Nanobody variants against a bacterial TIGR02453 family protein

The target is a bacterial TIGR02453 family protein: MTEDKAIFSRETFRFFRDLEKNNRKEWMHENRDRYEAHIVAPFRRLLEALTPAVKKLNPAFDTGGRTGQNFSRINRDIRFAKDKSPYRAQMYLTLSEAAPKKLEAGQLYVGVSPDAVTAGFRIYGERRKGPLAEITRPRAVANVSWLDAQARSLGRNYESYWHATEKGEWVKHEGWPVDGKDWERLQAWIVRRKMKPAEAAKPQFVKEVETTFNDLMPLWRMTSGKDWNP

The starting nanobody, numbered sequentially along the chain: EVQLLESGGGLVQPGGSLRLSCAASGFTSSFSPMSWVRQAPGKGPEWVSGISGDDGTTYYADSVKGRFTISRDNSKNTLYLQMNSLRAEDTAVYYCAKHQYDEDLSDIITYRGQGTLVTVSS

The two are predicted to dock like this:
């Protein structure tokens, strides 16, 4: 009975908490069945459940279910991370247009971590080149009033943060960019809602994600759509 | 402002050696993961070698292991790539890169220089 079955369960969040405490290859090998049952399978079911609504929003969104495209990898790239543990205690489902267009284009996403589930919109890219620099930022600078109206319409259920490069580092700023100068510096922008694990374990979770994606699709169109007008 | 300036490229015969330099400013190179990335004509970028910002651990692509050595000089804020036993397939523009891993995005943020051309030809 699919409507009675939650996508995620208490076991999903317990797995991630245990992974944090036992972040080693041997532990993951011994717990592979938990990973498959409580992470991999639920994320595949989530994508399948969301696919009709996502395709209605944009038929070009890739829903093929490939790791590295729709699903993040559990392995951390320790060459670059300060945290040298082999795994990330989090997983993401992302929805965007298929490669080669997925780079620096906006994404709708669902993220699961030990203490929270998020559903949202994100976009990030290089400072000087690419779609963020050449399409997204110029549009945002020209349409600050529209963006302010979107922020008011989404309200307090949605949180936002953004990043810019300052003195050689990505610096996080809470909230929406305030004015054209902020928007001109934008390198990453996230708008999302945060849910507790118990909320994500309810049958209504898929519908809550669909509502979230509908609410945030105007931001995707503004940042990433080819023929956008206010 | 992050700035990366590569130098030391040129024309060299197969079997020869070159040493690339990357002068860094706007950050302290010993605290950031850094790498060399190359792009051959008509091909996509290929990661070549990296050095960790934390403990200085070095990493190499299989195609260059044993021939290339990455290093840095903290007193000069400079990254190096010593390239030995060069082959025609090593011909590419070589870019110095600074990386910053972002846990929230689960992705790697990369700053690159303009590159320096290495041509290996008889």
């Amino acid at each position: 009975m699919t409507e009675d079955k939650a996508i995620f369960s208490r076991e999903t969040f317990r797995f991630f908490r245990d992974l944090e405490k036992n972040n080693r290859k041997e532990w993951m090998h011994e717990n592979r069945d938990r990973y498959e049952a409580h992470i991999v399978a639920p994320f595949r079911r989530l994508l399948e459940a969301l696919t009709p609504a996502v395709k209605k929003l944009n038929p070009a969104f890739d829903t093929g279910g490939r790791t590295g495209q729709n699903f993040s990898r559990i392995n951390r790239d320790i060459r670059f991370a300060k945290d040298k543990s082999p795994y990330r205690a989090q997983m993401y489902l992302t929805l965007s247009e298929a490669a080669p267009k997925k780079l620096e284009a906006g994404q709708l996403y669902v993220g699961v971590s030990p203490d929270a589930v998020t559903a949202g919109f994100r976009i990030y890219g290089e400072r000087r080149k690419g779609p963020l620099a050449e399409i997204t930022r110029p549009r945002a600078v020209a349409n600050v009033s529209w963006l302010d109206a979107q922020a008011r319409s989404l309200g307090r259920n949605y949180e936002s943060y953004w990043h810019a490069t300052e003195k050689g580092e990505w610096v996080k700023h809470e909230g929406w960019p305030v004015d054209g100068k902020d928007w001109e510096r934008l390198q990453a922008w996230i708008v999302r809602r945060k849910m507790k694990p118990a909320e994500a374990a309810k049958p209504q979770f898929v519908k809550e994600v669909e509502t979230t994606f509908n609410d945030l699709m105007p931001l995707w169109r503004m940042t990433s759509g080819k023929d956008w007008n206010p | 402002e992050v700035q990366l300036l590569e130098s030391g490229g040129g024309l060299v015969q197969p079997g020869g050696s070159l040493r690339l330099s990357c002068a860094a400013s706007g950050f302290t190179s010993s605290f950031s993961p850094m790498s060399w990335v190359r792009q051959a004509p008509g091909k996509g970028p290929e990661w070549v070698s990296g050095i960790s910002g934390d403990d200085g651990t070095t990493y190499y692509a299989d195609s260059v292991k044993g021939r290339f050595t990455i290093s840095r000089d903290n007193s000069k804020n400079t990254l190096y790539l010593q390239m030995n036993s060069l082959r025609a397939e090593d011909t590419a523009v070589y870019y110095c890169a600074k990386h910053q891993y972002d846990e929230d995005l689960s992705d790697i943020i990369t700053y690159r220089g303009q590159g320096t051309l290495v041509t290996v030809s008889s």

All structures and outcomes here are computed predictions, not measurements.

Candidate 1 changes the binder's CDR3 with Q to P at position 100 and I to V at position 109. Both original residues rest against target W170, and Q100 also hydrogen bonds to its backbone. Predicted target engagement is reduced relative to the starting design, which remains the reference, the best design so far. No reliable pose emerges. Proline may distort the loop, or valine may give up packing, but the effects cannot be separated.

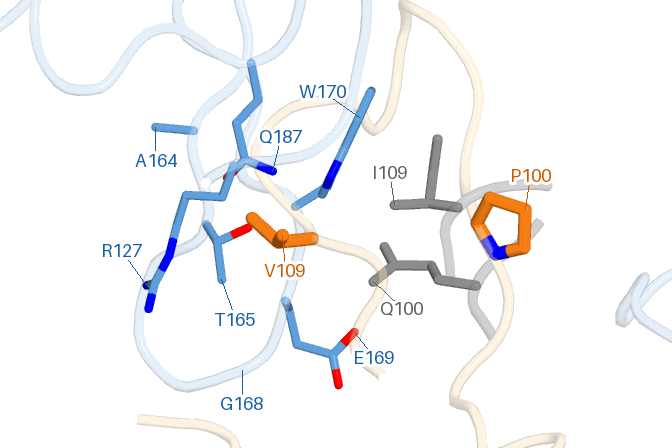
Q to P at position 100 and I to V at position 109, overlaid on the reference pose, with old side chains gray, new ones orange and target residues, including W170, blue. Throughout, dashed lines are the polar contacts of just the one model drawn; the text counts only contacts that most of the models share.

Candidate 2 is E to V at position 103. Binder E103 forms a salt bridge with target R76, lies near the like-charged target D83 and hydrogen bonds through its backbone to target Q90. With this mutation, predicted affinity stays about the same, and the reference is kept. The binder docks differently, with V103 against target L103 and Y124 and its backbone bonded to target R122. These contacts may offset the lost ones.

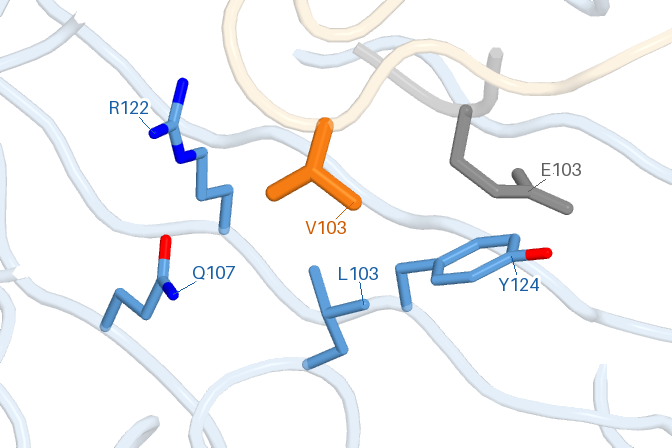
E to V at position 103 near target L103, R122 and Y124, with the old binder overlaid on the new pose.

Candidate 3 combines S to F at position 32 with Y to F at position 101. Binder S32, in CDR1, grazes target E169, while Y101 lies against target F80 and A81. This binder is predicted to underperform the reference. Its placement is uncertain, so contacts cannot show whether the added bulk or the missing hydroxyl matters.

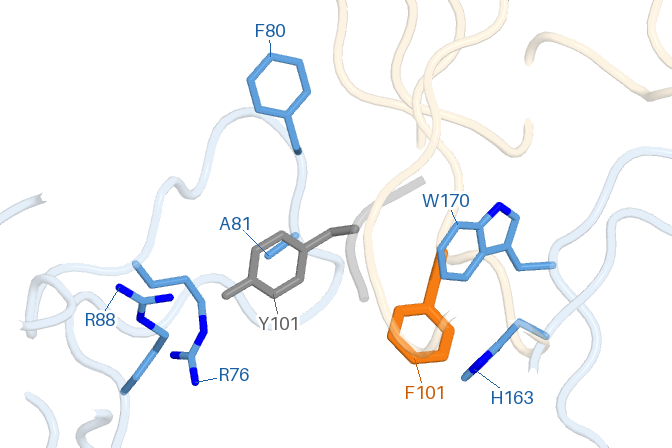
Y to F at position 101, overlaid on the reference pose near target F80 and A81.

Candidate 4 is L to P at position 105, where the leucine nestles among target Y124, W170 and I190. In predicted binding, the mutation makes the binder inferior to the reference. No dependable pose results. Proline probably fills this hydrophobic site poorly and may also constrain the CDR3 backbone.

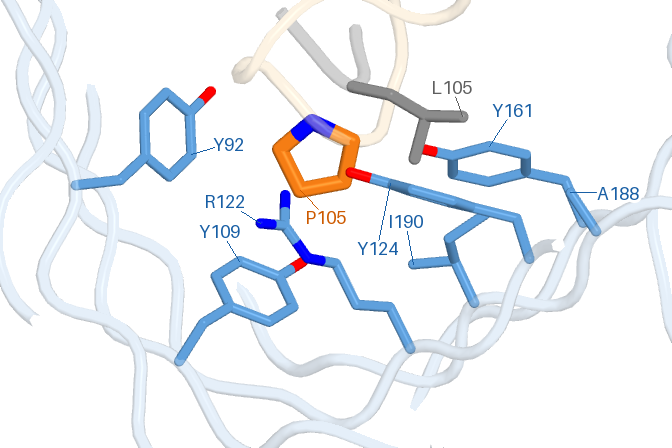
L to P at position 105, with target Y124, Y161 and I190.

Candidate 5 pairs F to K at position 31 with S to D at position 106. Binder F31 has no lasting target contact, while S106 touches target R88 and hydrogen bonds to it and to target Q90. Predicted engagement improves, and this candidate becomes the reference. Binder D106 forms a salt bridge with target R88 and lies against target Y92, while binder K31 finds no steady partner. The charge pairing is a plausible explanation, though neither mutation is tested alone.

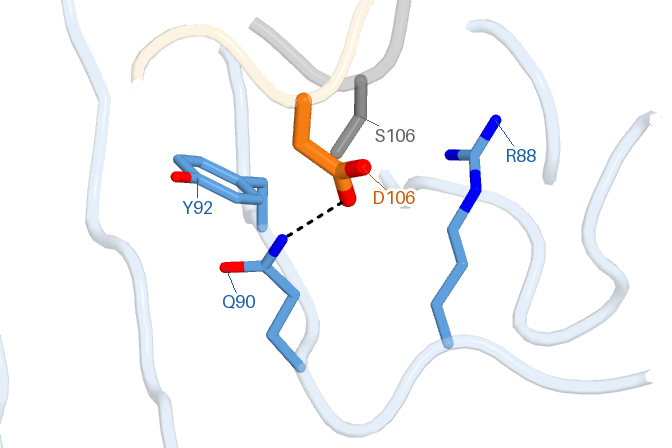
S to D at position 106, with target R88, Q90 and Y92.

Candidate 6 is H to V at position 99, where the histidine leans on target F80. With this mutation, affinity is expected to increase, and valine is carried forward. Binder V99 still meets F80, and a compact nonpolar side chain may suit that phenyl ring better than polar histidine does. The gain comes despite the loss of a salt bridge between binder D104 and target K172.

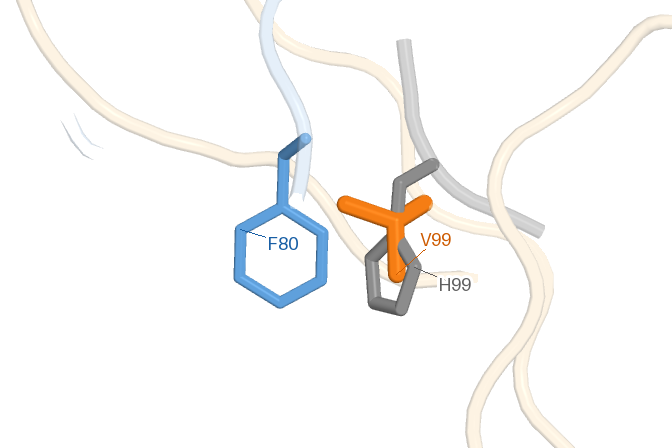
H to V at position 99, with target F80.

Candidate 7 combines D to T at position 102 with I to L at position 108. Binder D102 hydrogen bonds to target H163 and W170, and binder I108 touches target F80. This binder is predicted to fall short of the reference. L108 keeps the F80 contact, but T102 only brushes W170, and binder D104 loses its backbone bond to target Y92. The lost hydrogen bonds may be responsible, although leucine could contribute.

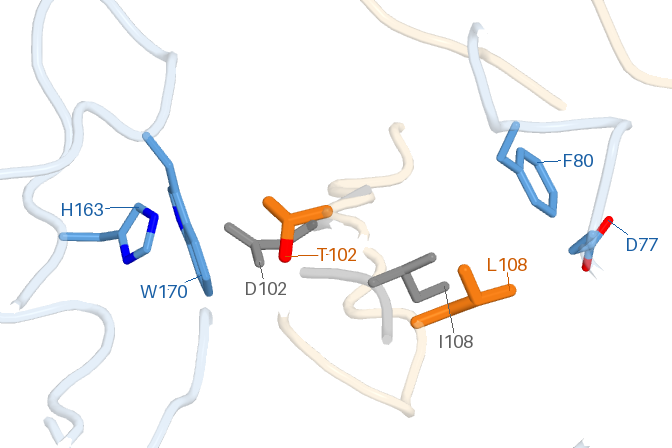
D to T at position 102 and I to L at position 108, with target F80, H163 and W170.

Candidate 8 has K to H at position 98 and D to N at position 102. In the reference, binder K98 lightly touches target G168, and D102 bonds to target H163 and W170. In modelled binding, the pair makes the binder far inferior to the reference. The complex cannot be placed with confidence. Both mutations probably remove a charge, and either could unsettle CDR3.

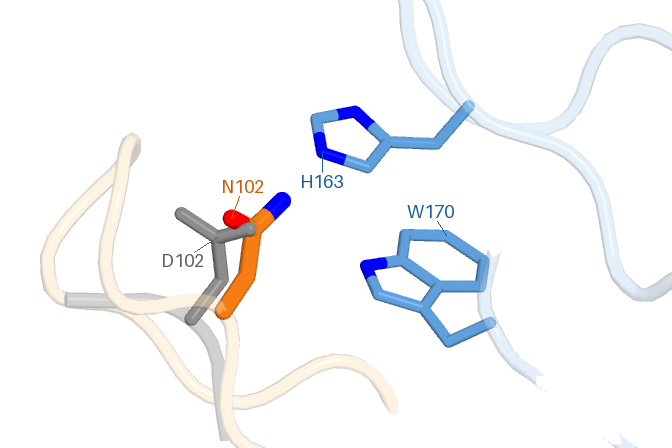
D to N at position 102, with target H163 and W170.

Candidate 9 is D to K at position 102, changing only the hydrogen bond partner of target H163 and W170. Predicted engagement is greatly reduced relative to the reference. Binder K102 lies against W170 without the hydrogen bonds, and binder E1, Y101 and D104 lose contacts with target R128, F80 and Y92, respectively. The site seems to favor a short carboxylate that accepts bonds from ring NH groups, which a lysine side chain cannot do.

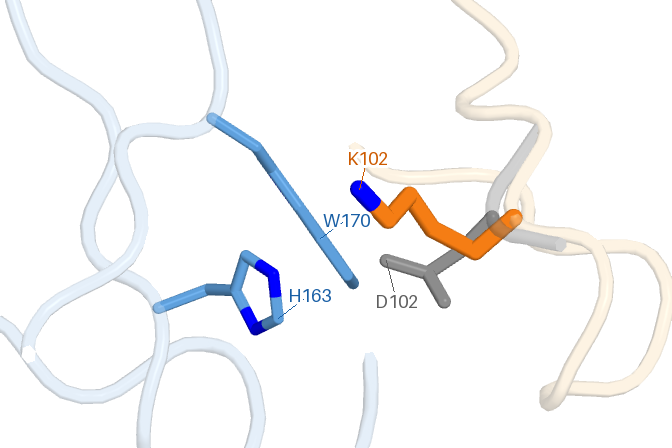
D to K at position 102, with target H163 and W170.

Candidate 10 joins V to H at position 99 with E to D at position 103. Binder V99 touches target F80, while E103 pairs with target R76 and bonds through its backbone to target Q90. With these mutations, affinity is predicted to fall below that of the reference. H99 keeps the F80 contact, and D103 keeps only the backbone bond. Binder Y101 leaves F80, E1 shifts from target R128 to R127, and binder D104 gains contacts with target Y161 and K172. Undoing the valine of candidate 6 plausibly explains the drop.

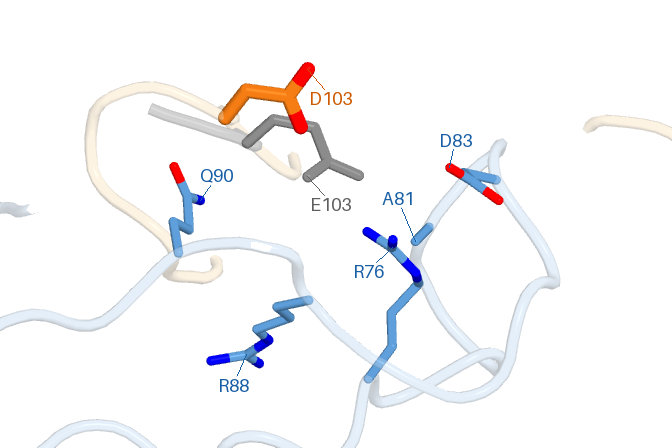
E to D at position 103, with target R76, D83 and Q90.

Candidate 11 is I to M at position 108, where the isoleucine sits against target F80. The methionine binder is predicted to underperform the reference. M108 also reaches F80, so the contacts do not explain the difference. The stiffer, branched isoleucine may hold the loop better.

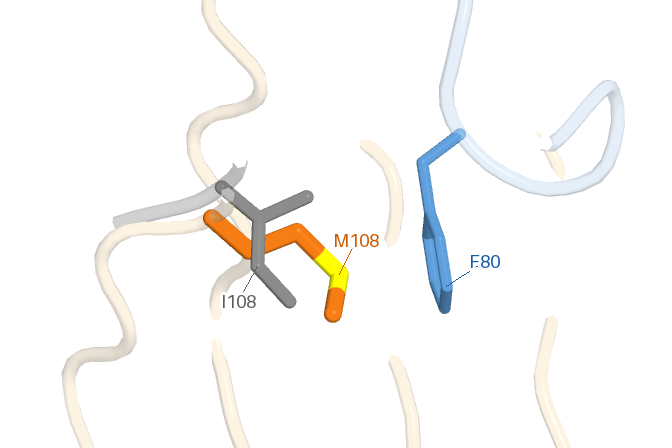
I to M at position 108, with target F80.

Candidate 12 is Q to L at position 100, where the glutamine rests on target W170. In predicted binding, the mutation leaves the binder on par with the reference, and it is not kept. Leucine covers the same ring, suggesting that packing matters more here than the amide.

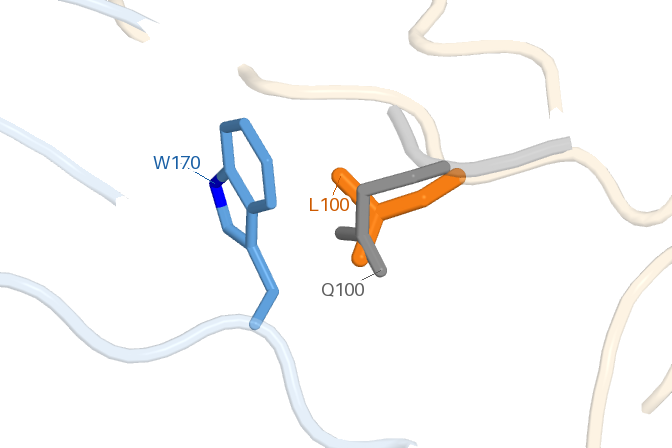
Q to L at position 100, with target W170.

Candidate 13 is D to L at position 54 in CDR2, where the aspartate just reaches target K82 and K84. Computed engagement is reduced relative to the reference. Leucine retains only a glancing contact with K82. An acid near these lysines may provide attraction even without a direct salt bridge.

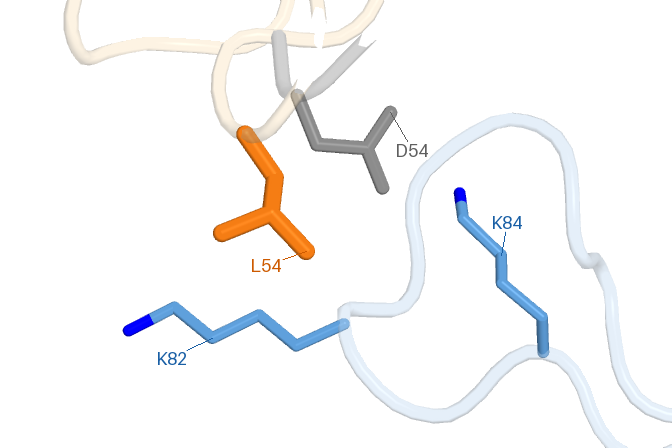
D to L at position 54, with target K82 and K84.

Candidate 14 is D to S at position 104, whose backbone hydrogen bonds to target Y92. With this mutation, affinity is expected to stay put, and the reference stands. Serine preserves the bond, probably because it needs no particular side chain. Binder R112 comes near the like-charged target K129 without an evident net cost.

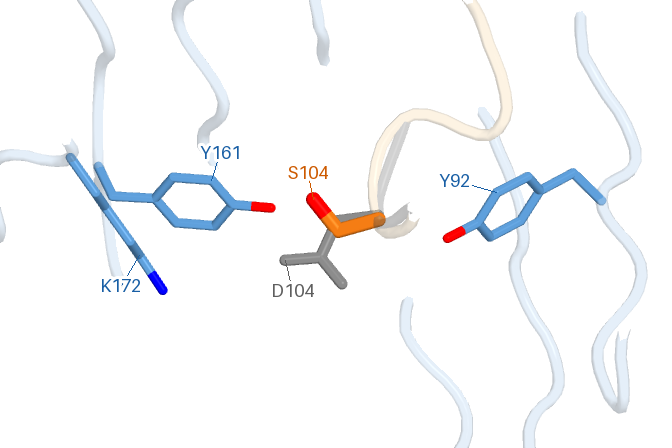
D to S at position 104, with target Y92, Y161 and K172.

Candidate 15 is P to A at position 33 in CDR1, where the proline contacts target F80. The alanine binder is predicted to match the reference, which is retained. Alanine only skims F80, so close packing from this position appears dispensable.

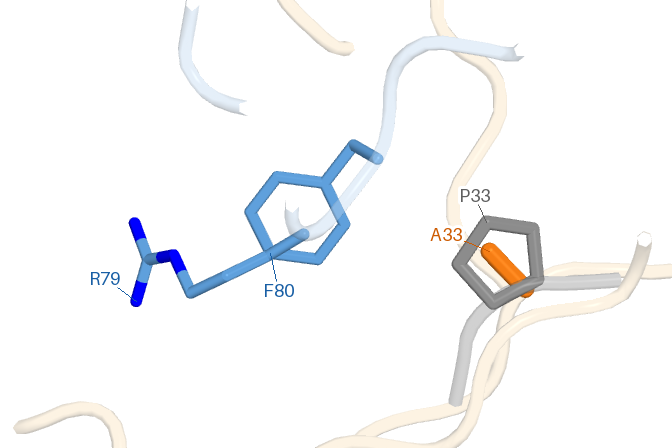
P to A at position 33, with target R79 and F80.

Candidate 16 is D to L at position 107, where the aspartate touches and hydrogen bonds to target Y124. In predicted binding, the mutation makes the binder superior to the reference, and it is carried forward. Binder L107 now lies against target F80, binder I108 against target Y124 and W170, and binder D104 bonds to target Y161. Binder E1 loses its contacts with target R128, and binder L105 its backbone bond to target R122. Better nonpolar coverage of the aromatic rings probably outweighs these losses.

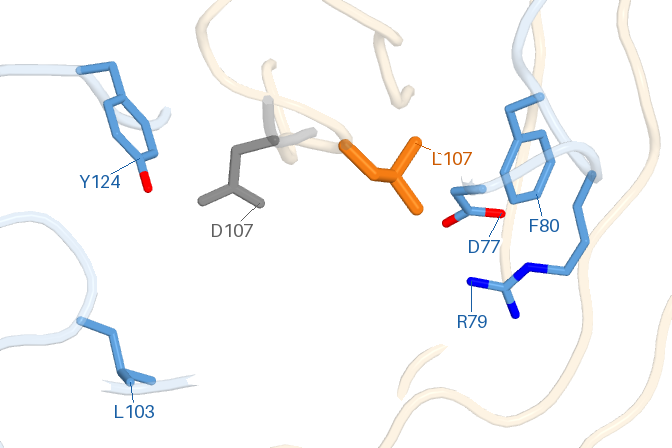
D to L at position 107, with target D77, F80 and Y124.

Candidate 17 is E to D at position 103, whose backbone now bonds to target R88 and Q90. Predicted engagement is comparable to the reference, and glutamate stays. Binder D103 keeps the Q90 bond and forms a salt bridge with target R76, while binder Y101 and L105 gain contacts with target D77 and I190, respectively. The added contacts bring no clear benefit, consistent with a tolerant position.

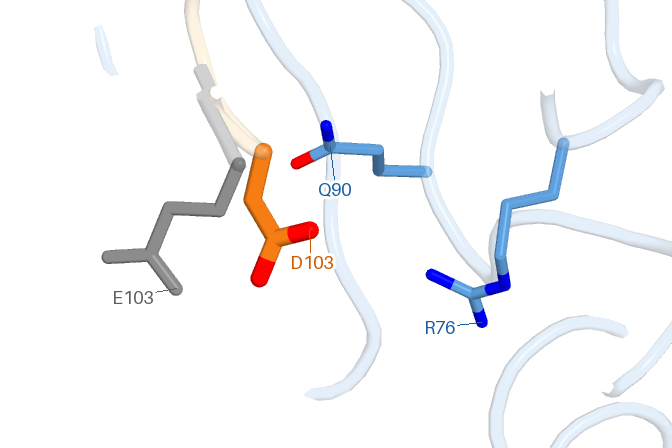
E to D at position 103, with target R76 and Q90.

The best design overall is candidate 16: EVQLLESGGGLVQPGGSLRLSCAASGFTSSKSPMSWVRQAPGKGPEWVSGISGDDGTTYYADSVKGRFTISRDNSKNTLYLQMNSLRAEDTAVYYCAKVQYDEDLDLIITYRGQGTLVTVSS

It carries F to K at position 31, H to V at position 99, S to D at position 106 and D to L at position 107. It is predicted to bind far better than the start, with a confidently modelled interface.

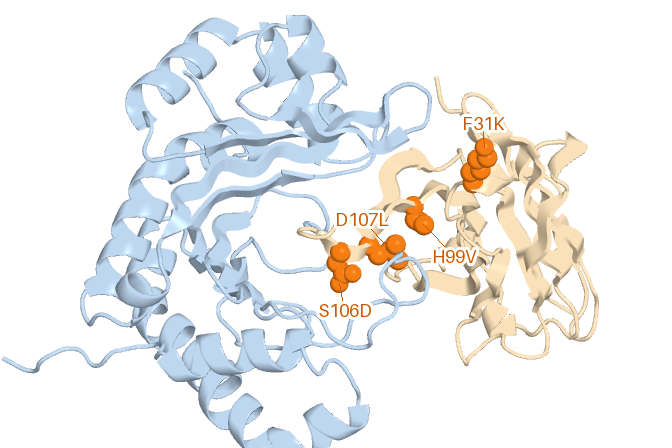
The final complex, with the target pale blue, the binder pale orange and side chains that differ from the start as orange spheres.

The predictions favor a binder whose CDR3 covers the target's aromatic residues with nonpolar side chains. Binder V99, Y101 and L107 gather around target F80, while binder L105 and I108 cover target Y124, with I108 also reaching target W170. Acids are favored where they have partners: binder D102 at target H163 and W170, binder D54 near target K82 and K84, and probably binder D106 at target R88, though that mutation is only seen alongside lysine at position 31.

Binder positions 33, 100, 103 and 104 each accept some substitution without a predicted gain. The predictions weigh most heavily against lysine at position 102, and every candidate that replaces that aspartate fares worse. They also disfavor proline at 105, methionine at 108, leucine at 54, and a return to histidine at 99 or aspartate at 107.